# A nanobody against a DjlA N-terminal domain protein

## The starting design and how it sits

The starting design is a 115-residue nanobody (VHH) directed at a bacterial co-chaperone DjlA N-terminal domain-containing protein, of which the sequence shown may be a single domain.

Target: MFRLKAKKDETKVILNATCLLLKVAEADQTITTDEIKITKEIISDFFDVDSDKIDLVIKNAKEANQVSTDLFESGSVLNDYFSIQDKIDFILSIYEVAYIDNNFDFLERHVITQILNIFNLDKNKIKKINKQFGNKLL

Starting nanobody: QVQLQESGGGLVQAGGSLRLSCAVSGIDISDYNMYWYRQAPGKQRELVAIIDVVDVTMYADSAKGRFTISRDNTKNTVYLQMDNLKPEDTAVYYCNAFSNRGEYWGQGTQVTVSS

Co-folded model of the target and the binder:
């Protein structure tokens, strides 16, 4: 688990990261309790967010996703703040959300392919990430 | 000046096959995720098949085992081979290109599967 350096705009980064995790979780139109739980854990660990503020972060991200279906805005915000290693670590977290119930469905895969491309990772890094997760498809 | 042009649709009997092509100009498809979508009358457009920038393919459950997405980067063209067609496959099929540089859609090609 990595940690971002503290920045003045960290609230915007946390919001958009949570938006992306929830987009993966709701790709099949419902978000399960387990997906919410793992999303909270990821955001708390990734950004060191206090437990008493996590519910508000989730609520704000759900509301933001209801008014926008465009992944480019959230991805662009993260792309500006994340190092290459931060992007890789975050994509690993996205896969944790997708695999929480051992049912990695086609619509979740679709959202992940879009996020991988938005992060502007080169093809060798995409192949490496795919190789790392190829044995986790159950 | 990006253009995605689908072709190869038409009328086919159930159990038959069609091969759709999407000829692309104005971008290099090797840098894009390429998708096939379809939209039946009165229904929402749905994703059918994906081929990503590293040639990993993925399929909707309704297409698995019957449809095959592929691409030829030297011809800048994407294909959808559709076998064992069913009346439920009747739709306009759209090619889509997606990357951090943009998203582009084709005009669509009609596929009609008669019972």
């Amino acid at each position: 688990m990595f940690r971002l350096k503290a920045k003045k705009d960290e609230t915007k980064v946390i919001l958009n990261a949570t938006c992306l995790l929830l987009k993966v979780a709701e790709a099949d139109q419902t978000i399960t309790t387990d997906e919410i739980k793992i999303t909270k854990e990821i955001i708390s660990d990734f950004f060191d967010v206090d437990s008493d503020k996590i519910d508000l972060v989730i609520k704000n991200a759900k509301e933001a996703n209801q008014v926008s279906t465009d992944l480019f805005e959230s991805g662009s915000v993260l792309n500006d703040y994340f190092s290459i290693q931060d992007k890789i670590d975050f994509i690993l977290s996205i896969y944790e959300v997708a695999y929480i119930d051992n049912n990695f469905d086609f619509l979740e895969r679709h959202v992940i392919t879009q996020i991988l491309n938005i992060f502007n990772l080169d093809k060798n890094k995409i192949k490496k990430i795919n190789k790392q997760f190829g044995n986790k498809l159950l | 000046q990006v253009q995605l042009q689908e072709s190869g649709g038409g009328l086919v009997q159930a159990g038959g096959s069609l091969r759709l092509s999407c000829a692309v100009s104005g971008i290099d498809i090797s840098d894009y995720n390429m998708y096939w979508y379809r939209q039946a009358p009165g229904k929402q457009r749905e994703l059918v098949a994906i081929i990503d920038v590293v040639d990993v393919t993925m399929y909707a459950d309704s297409a698995k085992g019957r449809f095959t997405i592929s691409r030829d980067n030297t011809k800048n063209t994407v294909y959808l081979q559709m076998d064992n067609l069913k009346p439920e496959d009747t739709a306009v099929y759209y090619c889509n290109a997606f990357s951090n540089r943009g998203e582009y859609w084709g005009q669509g090609t009609q596929v009609t599967v008669s019972s």

Numbering is sequential along each chain rather than by an antibody scheme. All structures and outcomes here are computational predictions, not measurements.

The nanobody lies across a mostly helical surface. Its framework residues L47 and A60 and CDR2 residues I50 and M58 gather around target F106, while V54 rests against target K123, I126 and K127. In CDR1, N33 and Y35 hydrogen-bond to target T113. In CDR3, F98 covers target F72, Q114, N117 and I118, and N100 reaches target N120.

Substitutions are always in the nanobody. Each mutant is built on and compared with the baseline, the best design up to that point.

## CDR1 and CDR2 along the target's helices

M58Y, in CDR2, gives a better predicted binder. The methionine lies against target F106, R109 and T113, and the tyrosine keeps the first two. Elsewhere, nanobody Y37 gains a hydrogen bond to target H110 and D52 gains one to target N130, while N100 loses its bond to target N120. A flat ring plausibly suits the neighbouring phenylalanine and arginine, though the new bonds may also contribute. M58Y joins the baseline.

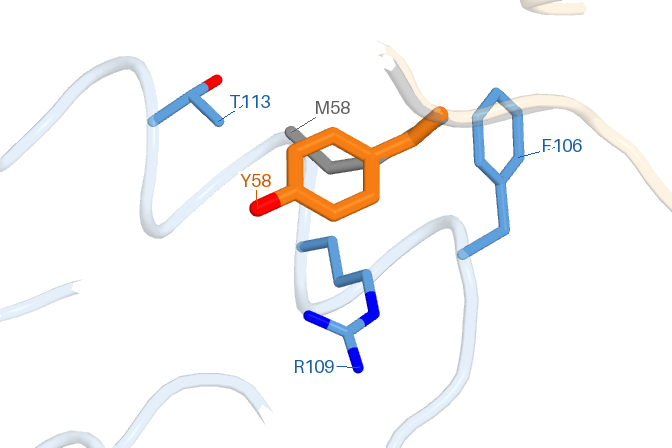
M58Y beside target F106, R109 and T113, with the old side chain in gray, the new one in orange and target residues in blue. Throughout, dashed lines are the polar contacts of just the one model drawn; the text counts only contacts that most of the models share.

Y32E/N33Y/I50V is expected to hurt badly, and the model cannot place this mutant reliably. In the baseline, CDR1's Y32 only grazes target N117, N33 hydrogen-bonds to the backbone of target T113, and CDR2's I50 leans on target F106 and H110. Added charge, a bulky ring replacing a small amide, or a shorter hydrophobic side chain could each be responsible.

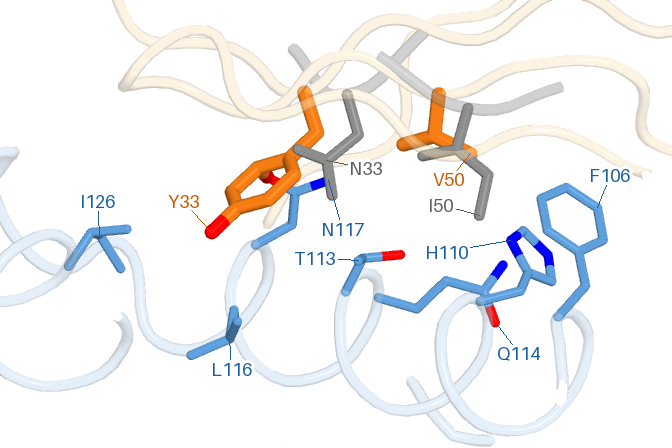
N33Y and I50V among target F106, H110, T113, Q114, L116, N117 and I126.

D52L, in CDR2, makes a far poorer predicted binder, with no dependable pose. The aspartate hydrogen-bonds to target N130, which a leucine side chain cannot do, so this baseline may rely on that bond.

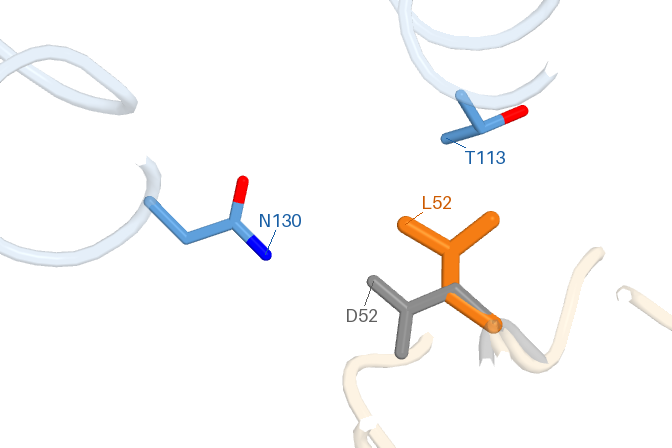
D52L laid onto the baseline pose, with target T113 and N130.

S30T/Y58L/S99E is also expected to hurt greatly, leaving the binding mode uncertain. Beforehand, S30 in CDR1 bonds through its backbone to target K123, Y58 lies against target F106 and R109, and S99 in CDR3 brushes target F72 and N117. Losing the ring at 58 is a possible cause, but its effect cannot be separated from the new branching at 30 or the charge at 99.

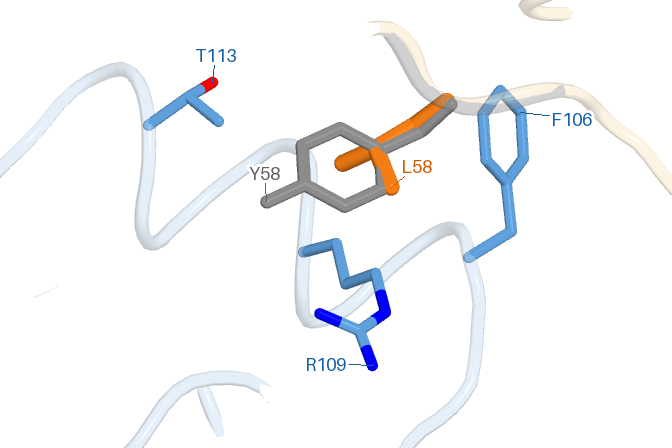
Y58L superposed on the baseline pose, near target F106, R109 and T113.

With D52S, predicted binding is much poorer and no convincing complex forms. Serine is polar, but it is shorter than aspartate and may not reach target N130. In this baseline, neither a hydrophobic nor a small polar side chain stands in for the aspartate.

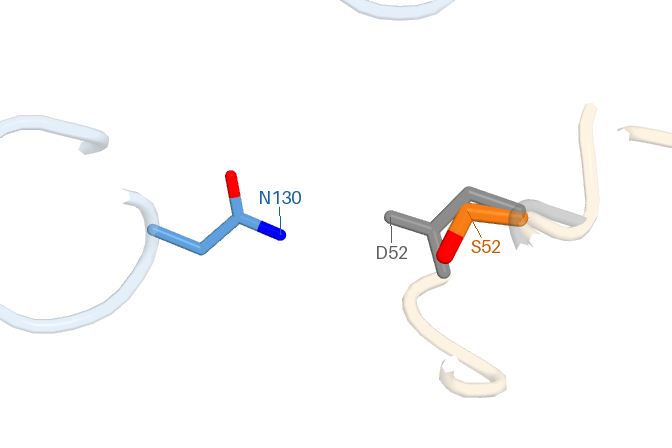
D52S placed on the baseline pose, next to target N130.

## The surface around target N117 and K123

D31N/V53F/F98I is expected to help. In CDR2, V53 only skims target N117, K123 and I126, whereas F53 settles against target K123, I126 and L138. In CDR3, I98 keeps the phenylalanine's contacts with target F72, Q114 and I118, and adds packing and a backbone hydrogen bond with target N117. Position 31 in CDR1 stays marginal.

Nanobody Y32 now touches target N117 too, and N33 bonds to it through both side chain and backbone. Meanwhile D52 loses its bond to target N130, and V54 leaves target K123 and I126. The smaller residue at 98 may let CDR1 close in while the ring at 53 covers more nonpolar surface, but no single substitution can take the credit. All three enter the baseline.

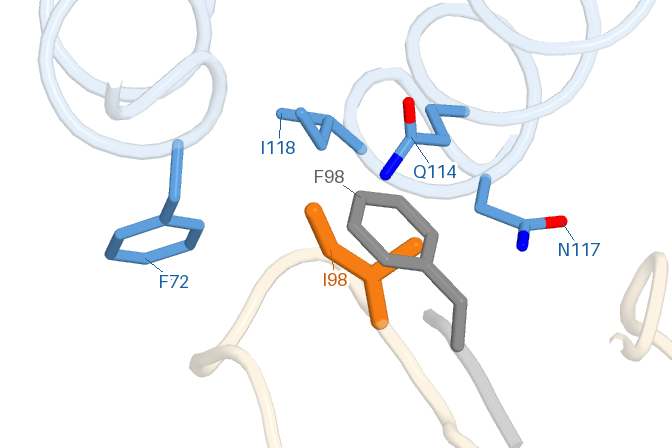
F98I with target F72, Q114, N117 and I118.

N100P, in CDR3, is a poorer predicted binder and is set aside. Asparagine and proline both sit against target N120, so the contacts do not explain the drop. Proline's restricted backbone may suit the loop less well in this sequence.

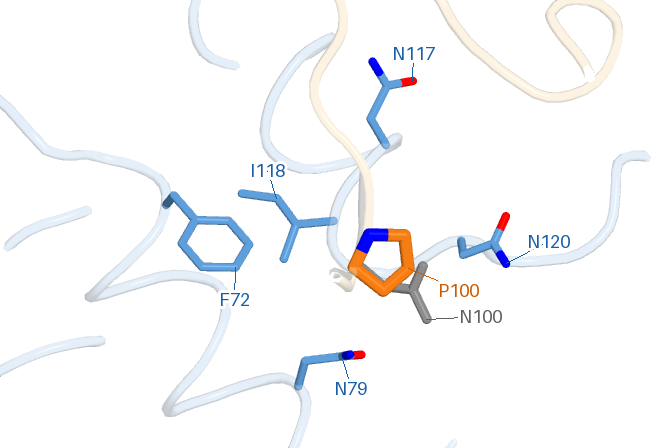
N100P near target F72, N79, N117, I118 and N120.

V54P/Y59K/G102E is expected to hurt severely, and its position on the target is unresolved. All three original residues make only glancing contact: V54 with target K127 and L138, Y59 with target F106, and G102 with target F72. The cause may lie in loop shape or charge, since CDR2 gains a proline and a lysine while CDR3 trades a flexible glycine for an acid.

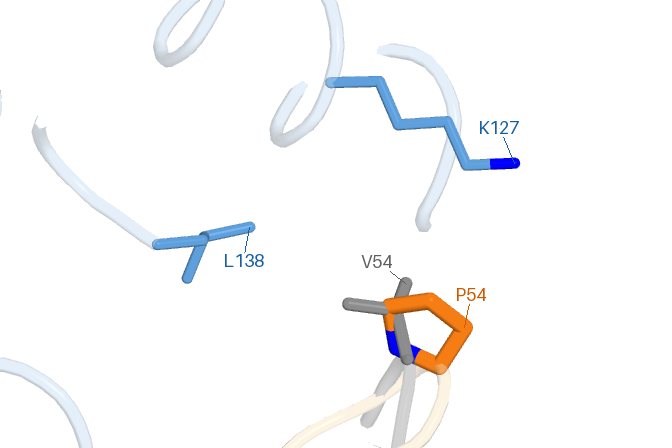
V54P overlaid on the baseline pose, with target K127 and L138.

F53I/I98F/R101N yields a far poorer predicted binder. I53 still meets target K123 and I126 but loses L138, and nanobody V54 returns to target K123, I126 and K127. F98 keeps target F72, Q114 and I118 but gives up N117, as do nanobody Y32 and N33. In CDR3, N101 loses the arginine's faint contact with target F72. This largely reverses the earlier gains around target N117, suggesting that they matter, though the three substitutions remain entangled.

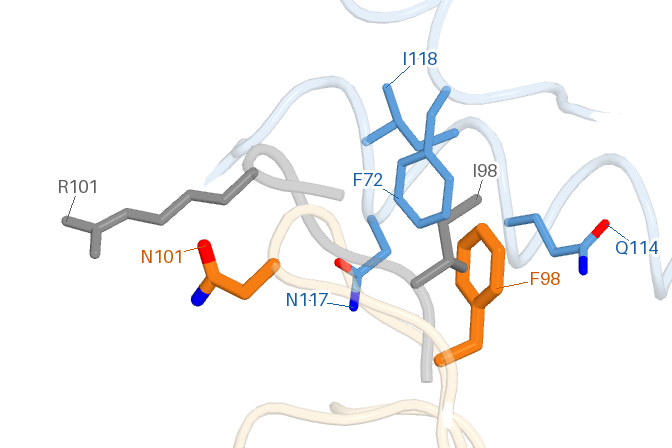
I98F and R101N with target F72, Q114, N117 and I118.

N33D alone is expected to hurt a great deal, with no trustworthy pose. N33 nestles against target T113 and N117, hydrogen-bonding to the backbone of the former and to the latter. Aspartate has nearly the same shape, but its side chain cannot donate a hydrogen bond and carries a charge that is costly to bury. The site appears to need the neutral amide.

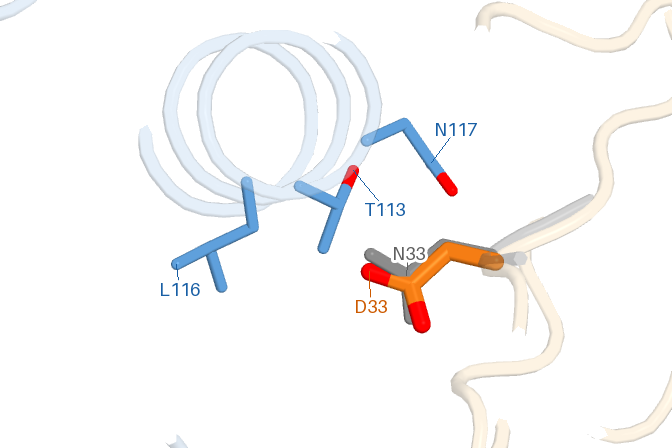
N33D beside target T113, L116 and N117.

## CDR3 near target F72 and the neighbouring loops

R101Y leaves predicted binding about the same, and the baseline is kept. Arginine and tyrosine each just brush target F72, which fits a peripheral position that gains little from a ring.

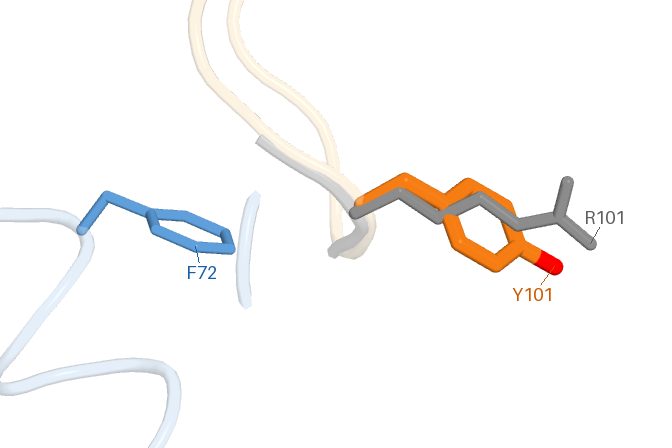
R101Y next to target F72.

Y35I/F53W/I98V is a much poorer predicted binder that the model cannot dock with confidence. Y35 lies along target H110, T113 and Q114 and hydrogen-bonds to the latter two, which an isoleucine side chain cannot do. Tryptophan may crowd F53's place against target K123, I126 and L138, and valine shortens the side chain facing target F72 and I118. Any of these could contribute.

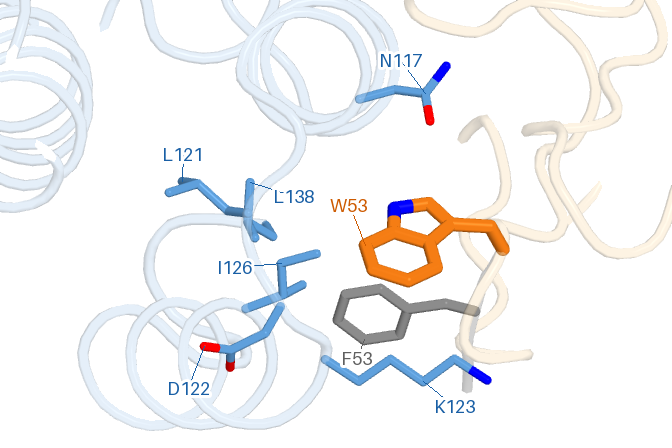
F53W among target N117, L121, D122, K123, I126 and L138.

Y58M/I98T/G102W is expected to hurt heavily, and again no reliable pose emerges. Y58 by now hydrogen-bonds to target R109 as well as lying against it and F106, and methionine removes both ring and hydroxyl. Threonine puts a polar group into I98's partly hydrophobic site, and tryptophan adds bulk where G102 hardly reaches target F72. The shares of the loss are unknown.

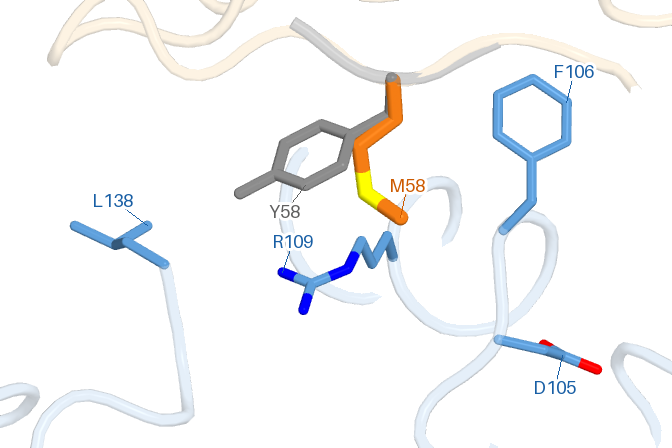
Y58M set onto the baseline pose, with target D105, F106, R109 and L138.

I98V by itself makes a far poorer predicted binder, with no settled placement. Valine is just one carbon smaller, yet it may underfill the space that I98 occupies between target F72, Q114, N117 and I118. This substitution could be enough to account for the Y35I/F53W/I98V result, which therefore says little about positions 35 and 53.

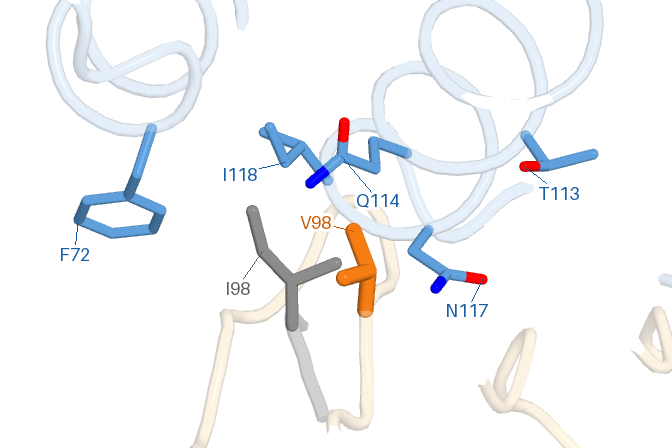
I98V laid onto the baseline pose, among target F72, T113, Q114, N117 and I118.

S99N is expected to hurt sharply, leaving the complex ill defined. S99 makes only light contact with target F72, N117 and I118, which does not explain so large an effect. A bigger side chain might disturb the loop beside I98, a reading that also fits the earlier mutant containing S99E.

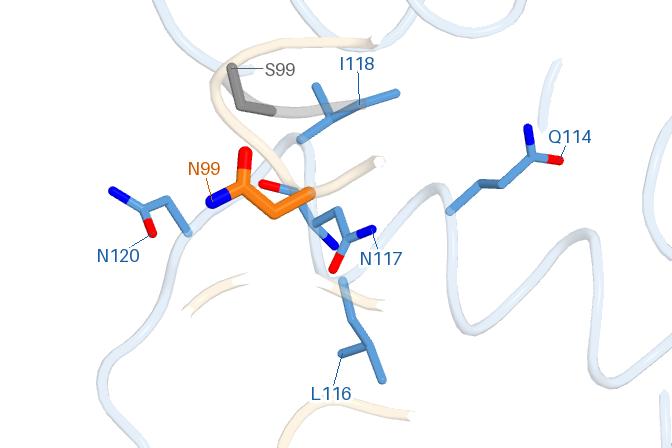
S99N superposed on the baseline pose, near target Q114, L116, N117, I118 and N120.

D52S/N100P/R101N is a better predicted binder. D52, no longer bonded to target N130, only grazes target L138, and S52 has no persistent contact. P100 stays against target N120, and N101 touches target F72 as lightly as the arginine does. The gains are elsewhere in CDR2: F53 and V54 both pack against target K127, and Y58 hydrogen-bonds to the backbone of target L138.

Each substitution has appeared in a poorer predicted binder, so context evidently matters. The aspartate may be dispensable once its bond is gone, and removing it may let CDR2 settle closer. The contacts do not show why proline is now tolerated, and the benefit cannot be assigned to one substitution. All three are carried forward.

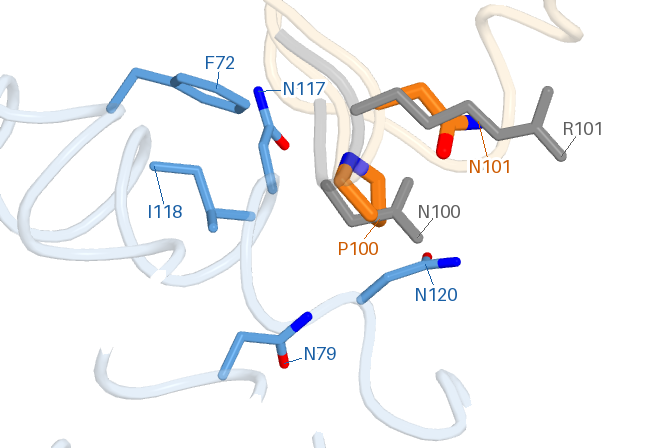
N100P and R101N with target F72, N79, N117, I118 and N120.

## The whole interface

The best design overall carries D31N/D52S/V53F/M58Y/F98I/N100P/R101N. It is a far better predicted binder than the starting nanobody, and its interface is modelled with confidence.

Final nanobody: QVQLQESGGGLVQAGGSLRLSCAVSGIDISNYNMYWYRQAPGKQRELVAIISFVDVTYYADSAKGRFTISRDNTKNTVYLQMDNLKPEDTAVYYCNAISPNGEYWGQGTQVTVSS

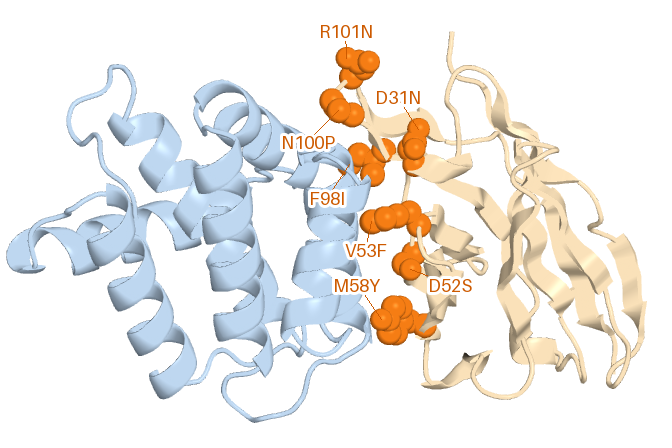
The final complex, with the target in pale blue, the nanobody in pale orange and side chains that differ from the start as orange spheres.

## What the target wants from a binder

The predictions favor a polar centre flanked by closely fitted hydrophobic side chains. At the centre, nanobody N33 and Y35 hydrogen-bond with the stretch containing target T113, Q114 and N117, and Y37 bonds to target H110. Position 33 favors a neutral amide, and position 98 favors isoleucine against target F72 and I118.

Around target F106 and R109, the predictions favor tyrosine at nanobody position 58, supported by L47, I50 and A60. A phenylalanine at 53 covers target K123, I126, K127 and L138, although it is never tested alone.

The clearest substitutions to avoid are N33D, I98V and S99N, and an aspartate at 52 is best kept wherever it bonds to target N130. Nanobody position 101 appears tolerant, while serine at 52 and proline at 100 are favored only in the final combination.